# Shaping a helical minibinder against a bacterial isomerase

The target is 5-carboxymethyl-2-hydroxymuconate Delta-isomerase from Bacillales: MPHITIEFTENLRKEGKILELLKKVNNSFIEMNDTFPIGGIRSRAIGLTDYVIADGTGQADAFVHVIVKIGTGRSEHIKKLLGEKLFTIITNHFESIFPTRPLALSMELNELPIFTYRKNNIHQRYKKS

The starting design is a 91-residue minibinder: SSARRRELERQIARTERQIARVLRRLARLSRREKATMARLARAKRAGDAVRTARHEATIVALAEEMTPLADRLDALQIRLEMLKTERDQVN

Structure prediction before any mutation:
């Protein structure tokens, strides 16, 4: 059950193509189709209007921080490979923007607790019948 | 009905036991992976190319073993969710 949150500074809204990034991240999990049921894959973005970077003096300064949560049980090796793949997607997405302004990109990959509560009928749209 | 609710409770309990079994297997494999990663770090510091390659191969094999168990755990959690939803609708 991948949950992805993209926090980004609002000064990236016009250039950042954030919805495209959300789709790229979801598609990467879909391509691992035997591992992550498609009905459980969700991503969202949060534009930040209140933020401070460094000493607060750089008006062009920006950041994107991505939080990825997956179900428990994957090996450390697989989580490392997944994290590297996902971060490459993120850095490639901002490739043209990165040299044009001070920009921090970061990502963390976390496991959801075994006792995560859910009720989700989106899965039913993808059952085989 | 009381009979249907009891049947669903039995299926829930069975699914919970299956989850516990998968978690125990994953815990054993995770301990082996962590131990192997420590050995890999020591082999790399020692410049031991043969042991480095051996431990890297073991880590890949453990990942291959853990992946279908993690997939099964996800499927069992979805099944448990659906069984609990159906039980609640019997009331």
């Amino acid at each position: 059950m991948p949950h992805i949150t993209i926090e980004f500074t609002e000064n990236l809204r016009k250039e950042g193509k954030i919805l495209e990034l959300l789709k790229k991240v979801n598609n990467s999990f879909i391509e691992m189709n035997d591992t992550f049921p498609i009905g459980g894959i969700r991503s969202r973005a949060i534009g930040l209007t209140d933020y401070v970077i460094a000493d607060g003096t750089g008006q062009a300064d920006a950041f994107v921080h991505v939080i990825v949560k997956i179900g428990t049980g994957r090996s450390e090796h697989i989580k490392k490979l997944l994290g590297e793949k996902l971060f490459t997607i993120i850095t490639n997405h901002f490739e043209s923007i990165f040299p044009t302004r001070p920009l921090a990109l970061s990502m963390e990959l976390n496991e959801l607790p075994i006792f995560t509560y859910r009720k989700n009928n989106i899965h039913q749209r993808y059952k085989k019948s | 009905s009381s009979a249907r609710r009891r049947e669903l409770e039995r299926q829930i309990a069975r699914t919970e036991r299956q989850i516990a079994r998968v978690l125990r297997r994953l815990a054993r494999l995770s301990r082996r992976e962590k131990a192997t990663m420590a050995r890999l770090a020591r082999a790399k510091r020692a410049g031991d190319a043969v042991r480095t390659a051996r431990h890297e191969a073991t880590i890949v094999a453990l990942a291959e073993e853990m992946t279908p168990l993690a997939d099964r755990l996800d499927a069992l959690q979805i099944r448990l969710e659906m069984l609990k939803t159906e039980r609640d609708q019997v009331n």

The site includes the target's stretch from G71 to I78, where a loop runs into a helix, a basic patch from R118 to K127, the loop from D34 to P37, and M1. The binder approaches with two helices, helix 2 supplying most of the contacts. Nothing here is measured: every structure and every effect is a prediction.

Each step makes one or more swaps in the parent, the best design so far. Swaps always name binder residues.

## Around the target's loop and helix

Step 1 makes M66S, A70W and Q77Y, and the binder likely ranks far below the parent. In the parent, M66 rests on target S75, A70 lies against target G73 and R74, and Q77 hydrogen-bonds to target R118 and the backbone of I114. The variant cannot be placed reliably on the target. Tryptophan may crowd the loop, but the three effects cannot be separated.

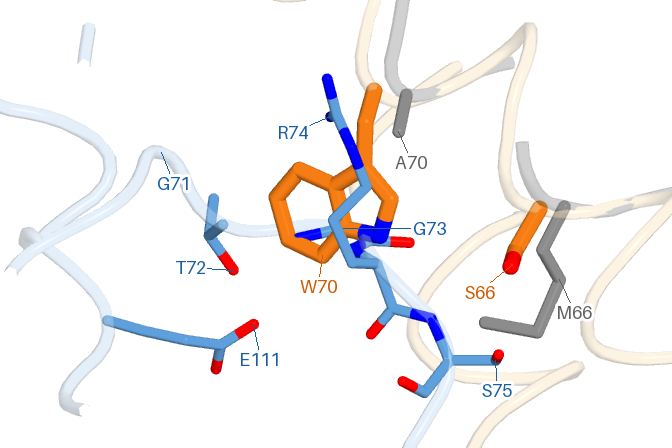
A70W and M66S laid onto the parent's pose near target G71 to S75, with old side chains gray, new ones orange and target residues blue. Each close-up shows one of several predicted models, with close polar atoms joined by dashes; some don't hold up in repeat predictions, and the text doesn't count them.

In step 2, E33G alone greatly weakens the predicted association. E33, on helix 1, touches target S75 and E76 and hydrogen-bonds to the backbone of E76 and H77. Backbone NH groups at the start of a helix are natural partners for a carboxylate, so E33 probably caps this target helix. Glycine has no side chain to do so, and no dependable binding mode emerges.

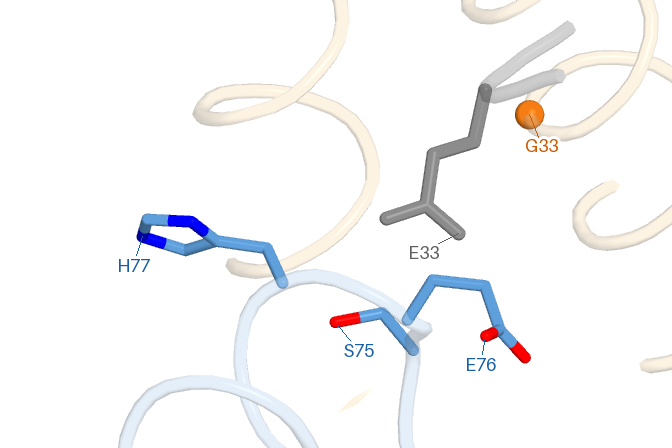
E33G beside target S75, E76 and H77.

Step 3 brings M66L and A70V, and the predicted outcome is a steep decline. The modelled complex is too uncertain to show what replaces the contacts with target G73, R74 and S75. Both swaps keep the side chains nonpolar but add branching, which may fit poorly so close to the loop.

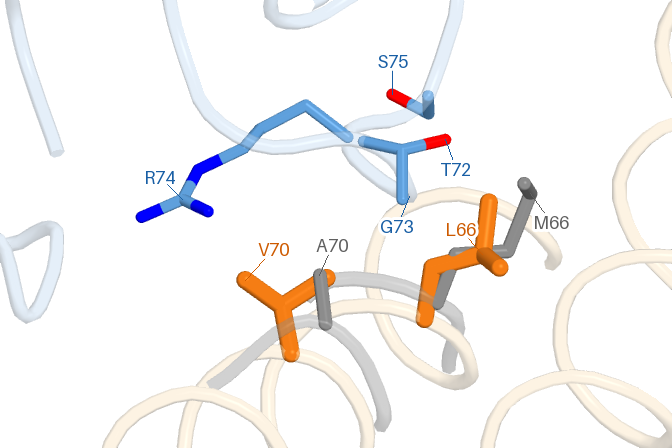
A70V and M66L near target T72 to S75.

With L23M, A63V and E81D in step 4, the binder likely ranks below the parent. L23 originally meets target I114, A63 meets target H77 and I78, and E81 lies along target R118 while hydrogen-bonding to the backbone of K119 and N120. The variant's placement is uncertain. Aspartate's shorter reach could matter, as could valine's extra bulk.

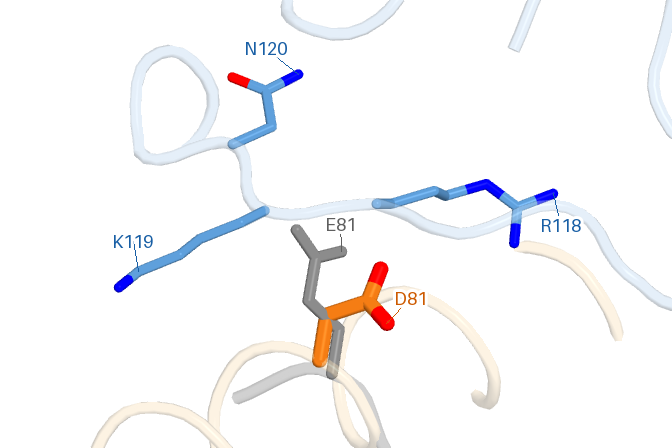
E81D near target R118, K119 and N120.

## The middle of helix 2 and the helix 1 contact

Step 5 combines L73K, D74E and A75F, which strengthen the predicted association. Binder L73 touches target T72 and I114; lysine keeps the T72 contact and adds a hydrogen bond to its backbone. Binder D74 pairs with target R74, whereas the longer glutamate reaches the backbone of target M1 and forms a salt bridge with R118. Neither A75 nor F75 holds a steady contact here.

Elsewhere, E81 gains a salt bridge to target R118, while L23 leaves target I114 and A63 leaves target I78. The new polar contacts plausibly outweigh these losses, though no swap can be credited alone. All three enter the new parent.

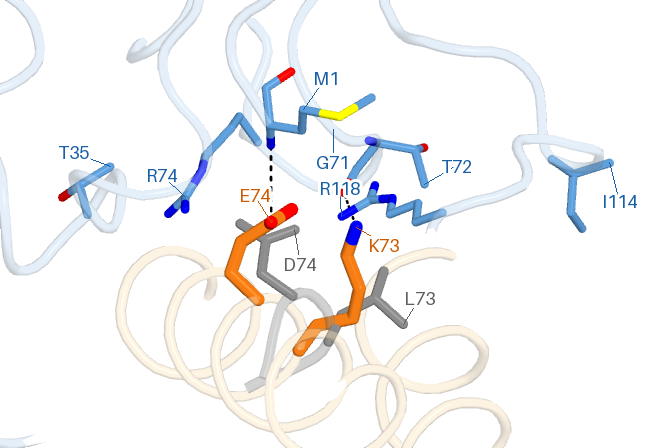
D74E and L73K among target M1, T72, R74, I114 and R118.

Step 6 makes E33L and E81D, and predicted binding falls sharply, leaving no trustworthy arrangement. Leucine cannot accept the hydrogen bonds that E33 takes from the target backbone. Aspartate may also fall short of target R118 and H123, the polar partners of E81 in this parent. Step 2 suggests that losing E33 could be enough.

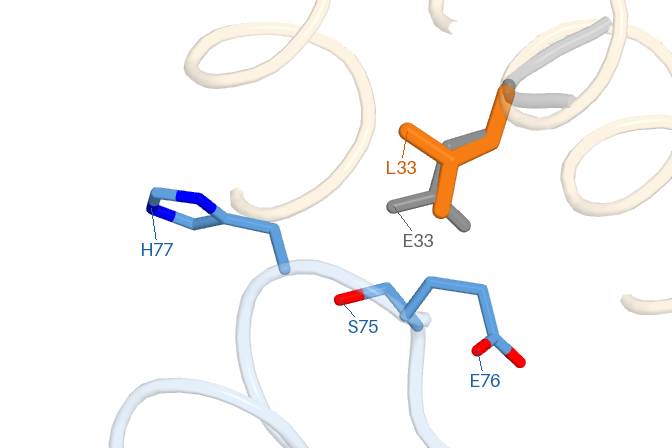
E33L laid onto the parent's pose beside target S75, E76 and H77.

With M66R, E74Q and E81D in step 7, the binder likely ranks well below the parent, and its position on the target is unresolved. Glutamine removes the charge that pairs E74 with target R118, aspartate shortens that arginine's other partner, and R66 puts a positive charge beside target S75. Each could be costly on a surface already rich in arginine.

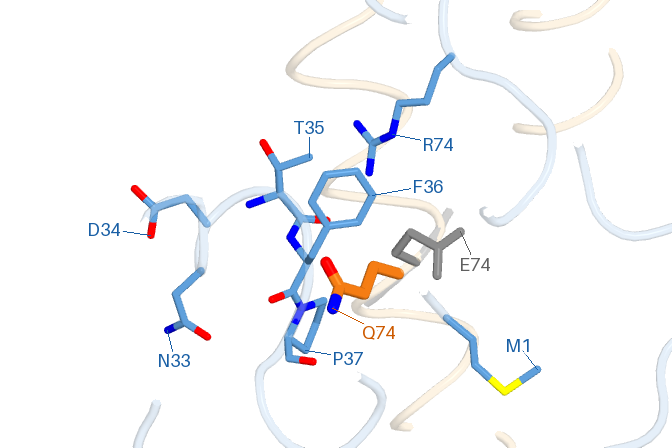
E74Q laid onto the parent's pose near target M1, N33 to P37 and R74.

In step 8, E33Y, D71Y and K73L weaken the modelled association by a wide margin. No reliable complex remains to inspect, but the chemistry is suggestive. Tyrosines replace both the likely helix cap and the acid that pairs with target R74, and leucine cannot make the side-chain hydrogen bond that K73 can offer target T72.

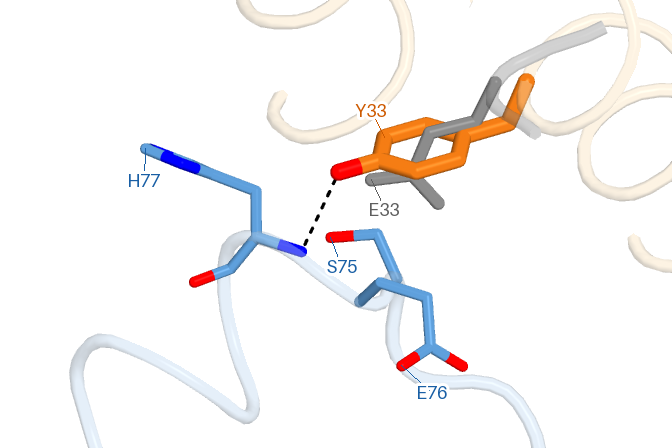
E33Y beside target S75, E76 and H77.

Step 9 introduces E74D, Q77T and I78L, and the predicted result is a decline. Back as aspartate, binder residue 74 returns to target R74 and gives up M1 and R118. T77 only grazes target R118, as Q77 does in this parent, and L78 keeps the contacts of I78 with target P37 and H123. The shorter acid is the most visible change, though it is not tested alone.

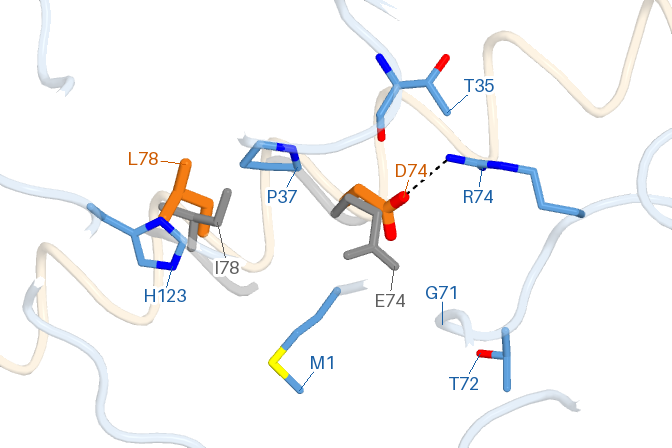
E74D and I78L among target M1, P37, R74 and H123.

With E33S alone in step 10, the binder likely ranks far beneath the parent and has no dependable placement. Serine can form hydrogen bonds, but it is short and uncharged. Together with the glycine, leucine and tyrosine variants, this suggests that the backbone of target E76 and H77 calls for glutamate's reach, its charge, or both.

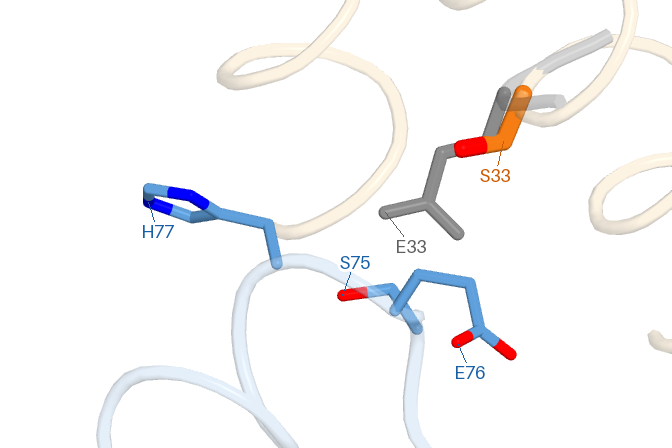
E33S beside target S75, E76 and H77.

## The basic patch and the flanking contacts

In step 11, Q77E and T85D strengthen the predicted association. Binder Q77 only brushes target R118, while E77 forms a salt bridge with it. Likewise, T85 merely skims target Q124, while D85 pairs with target K119. Both swaps bring negative charge to a positive patch, which probably explains the gain, although their shares are unknown. Both are carried forward.

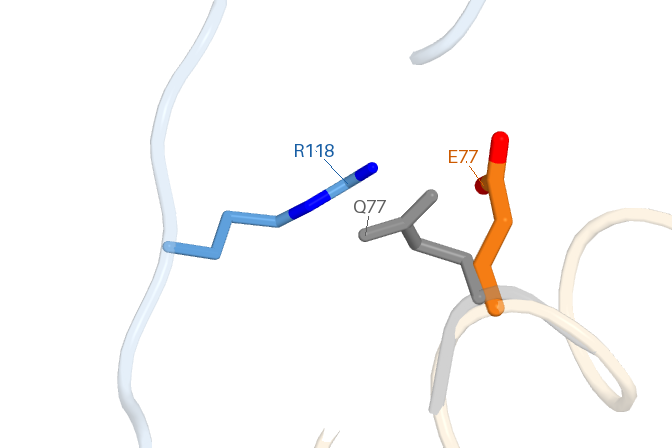
Q77E beside target R118.

Step 12 makes M82I, and predicted binding is essentially unchanged. Methionine rests against target K127, whereas isoleucine meets target H123. E86 gains a salt bridge to target K127 as D85 loses its own to K119. These exchanges may cancel out, and the parent keeps M82.

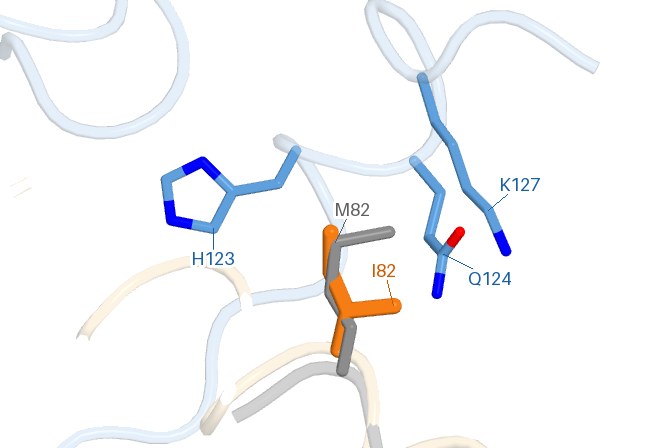
M82I near target H123, Q124 and K127.

With E33H, D71E and E74A in step 13, the binder likely ranks far below the parent. Histidine replaces the acid at the start of the target helix, alanine removes the side chain that reaches target M1, and glutamate lengthens a residue that already meets target T35 and R74. The variant finds no convincing placement. Because E33 is lost too, this says little about the other two positions.

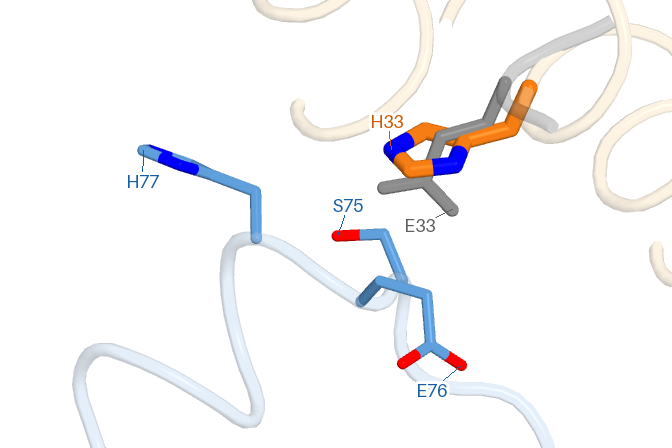
E33H beside target S75, E76 and H77.

In step 14, L26E and M82I greatly weaken the computed association. E26 sits more firmly against target G73 than L26 does. I82 only skims target Q124 and K127, and E86 again pairs with K127. Since M82I alone is neutral in the same parent, L26E is implicated, by itself or in combination. The contacts do not explain the drop, but burying a charge against glycine could be costly.

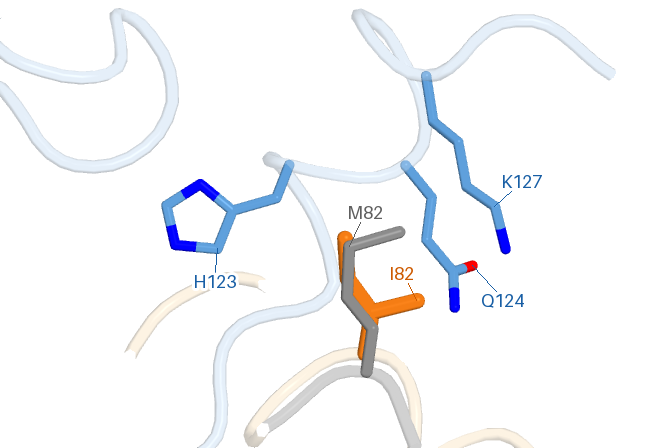
M82I near target H123, Q124 and K127.

## Along helix 2 to the binder's tail

Step 15 makes A63H and A70E, and the prediction is a large decline, with the binding mode in doubt. A63 lies against target H77, and A70 against target R74. An acid next to arginine looks attractive, but both new side chains need more room than alanine. Tight space would fit every variant tried at these positions, though none isolates the effect.

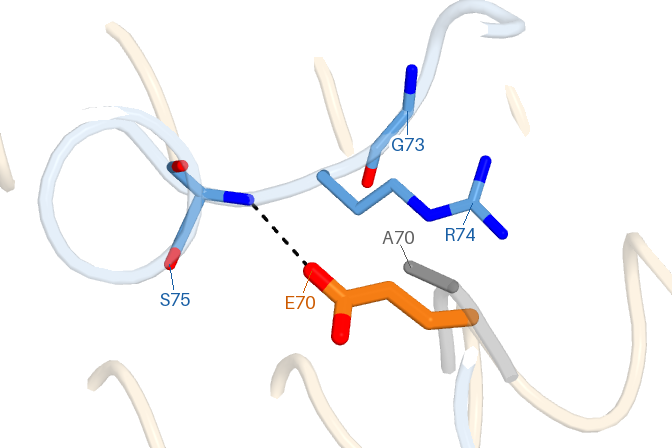
A70E near target G73, R74 and S75.

With V90A in step 16, the binder likely ranks alongside the parent. This residue lies in the binder's terminal loop, and neither valine nor alanine keeps hold of the target. The parent retains V90.

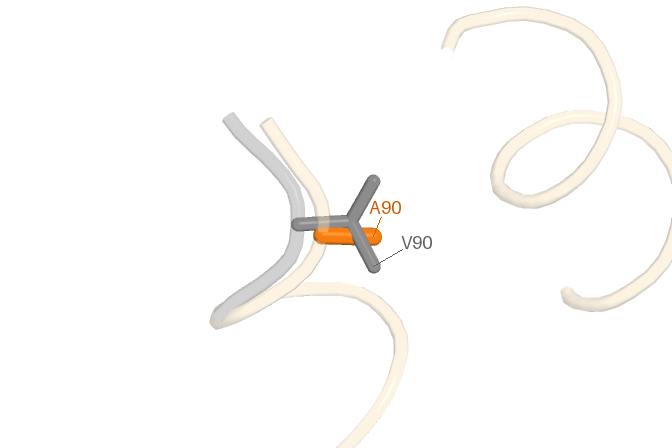
V90A, with no target residue close enough to be drawn.

In step 17, I78A strengthens the predicted association. Alanine still touches target P37 and H123, as isoleucine does. Binder L26 now settles against target G73, and binder E74 against target F36 and P37, although the salt bridges from E81 to target R118 and from D85 to target K119 disappear. The smaller side chain may let helix 2 sit closer, which the equally large leucine of step 9 would not. The swap is kept.

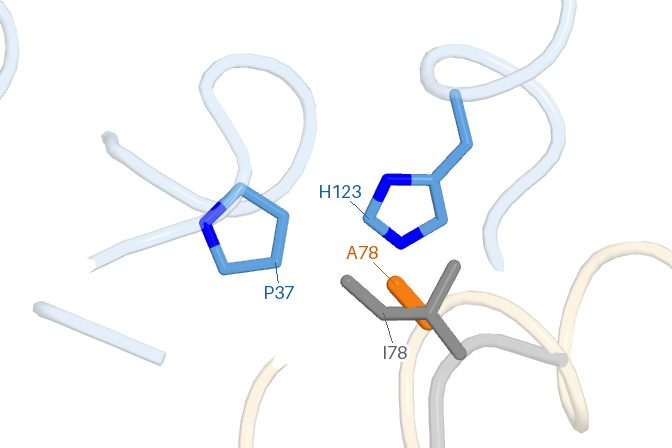
I78A beside target P37 and H123.

## The whole interface

The best design carries L73K, D74E, A75F, Q77E, I78A and T85D: SSARRRELERQIARTERQIARVLRRLARLSRREKATMARLARAKRAGDAVRTARHEATIVALAEEMTPLADRKEFLEARLEMLKDERDQVN

It is predicted to bind far better than the start, and its interface is modelled with confidence. F75, which has no steady partner when introduced, now lies across target D34 to P37. D85 hydrogen-bonds to target Q124, while E86 and D88 pair with target K127 and K119, respectively.

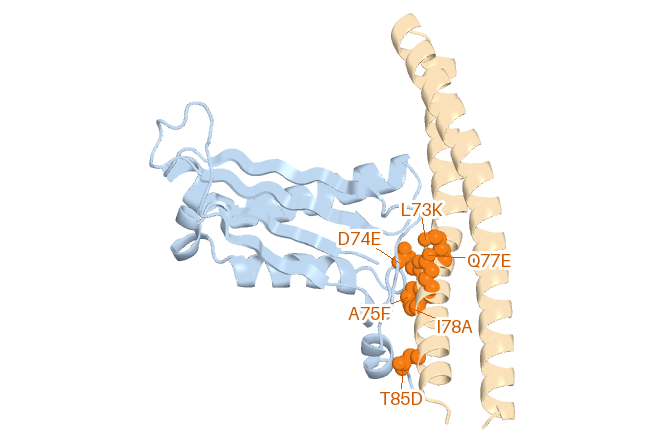
The final complex, with the target pale blue, the binder pale orange and side chains that differ from the start as orange spheres.

The predictions favor, most clearly, glutamate at binder position 33, facing the backbone of target E76 and H77. They also favor acids along helix 2: D71 for target R74, a long E74 for target M1, E77 for target R118, E81 for target H123, and D85 near target K119 and Q124. Binder K73 offers hydrogen bonds to target T72, though it sits near the like charge of R118, and F75 covers the target loop around P37. Most of these preferences rest on grouped swaps.

Where the surfaces come close, the predictions favor alanine at binder position 78 and, less directly, at 63 and 70, with M66 retained against target S75 and a nonpolar L26 against target G73. They argue against replacing E33, charging position 26, enlarging those alanines or shortening E74 and E81.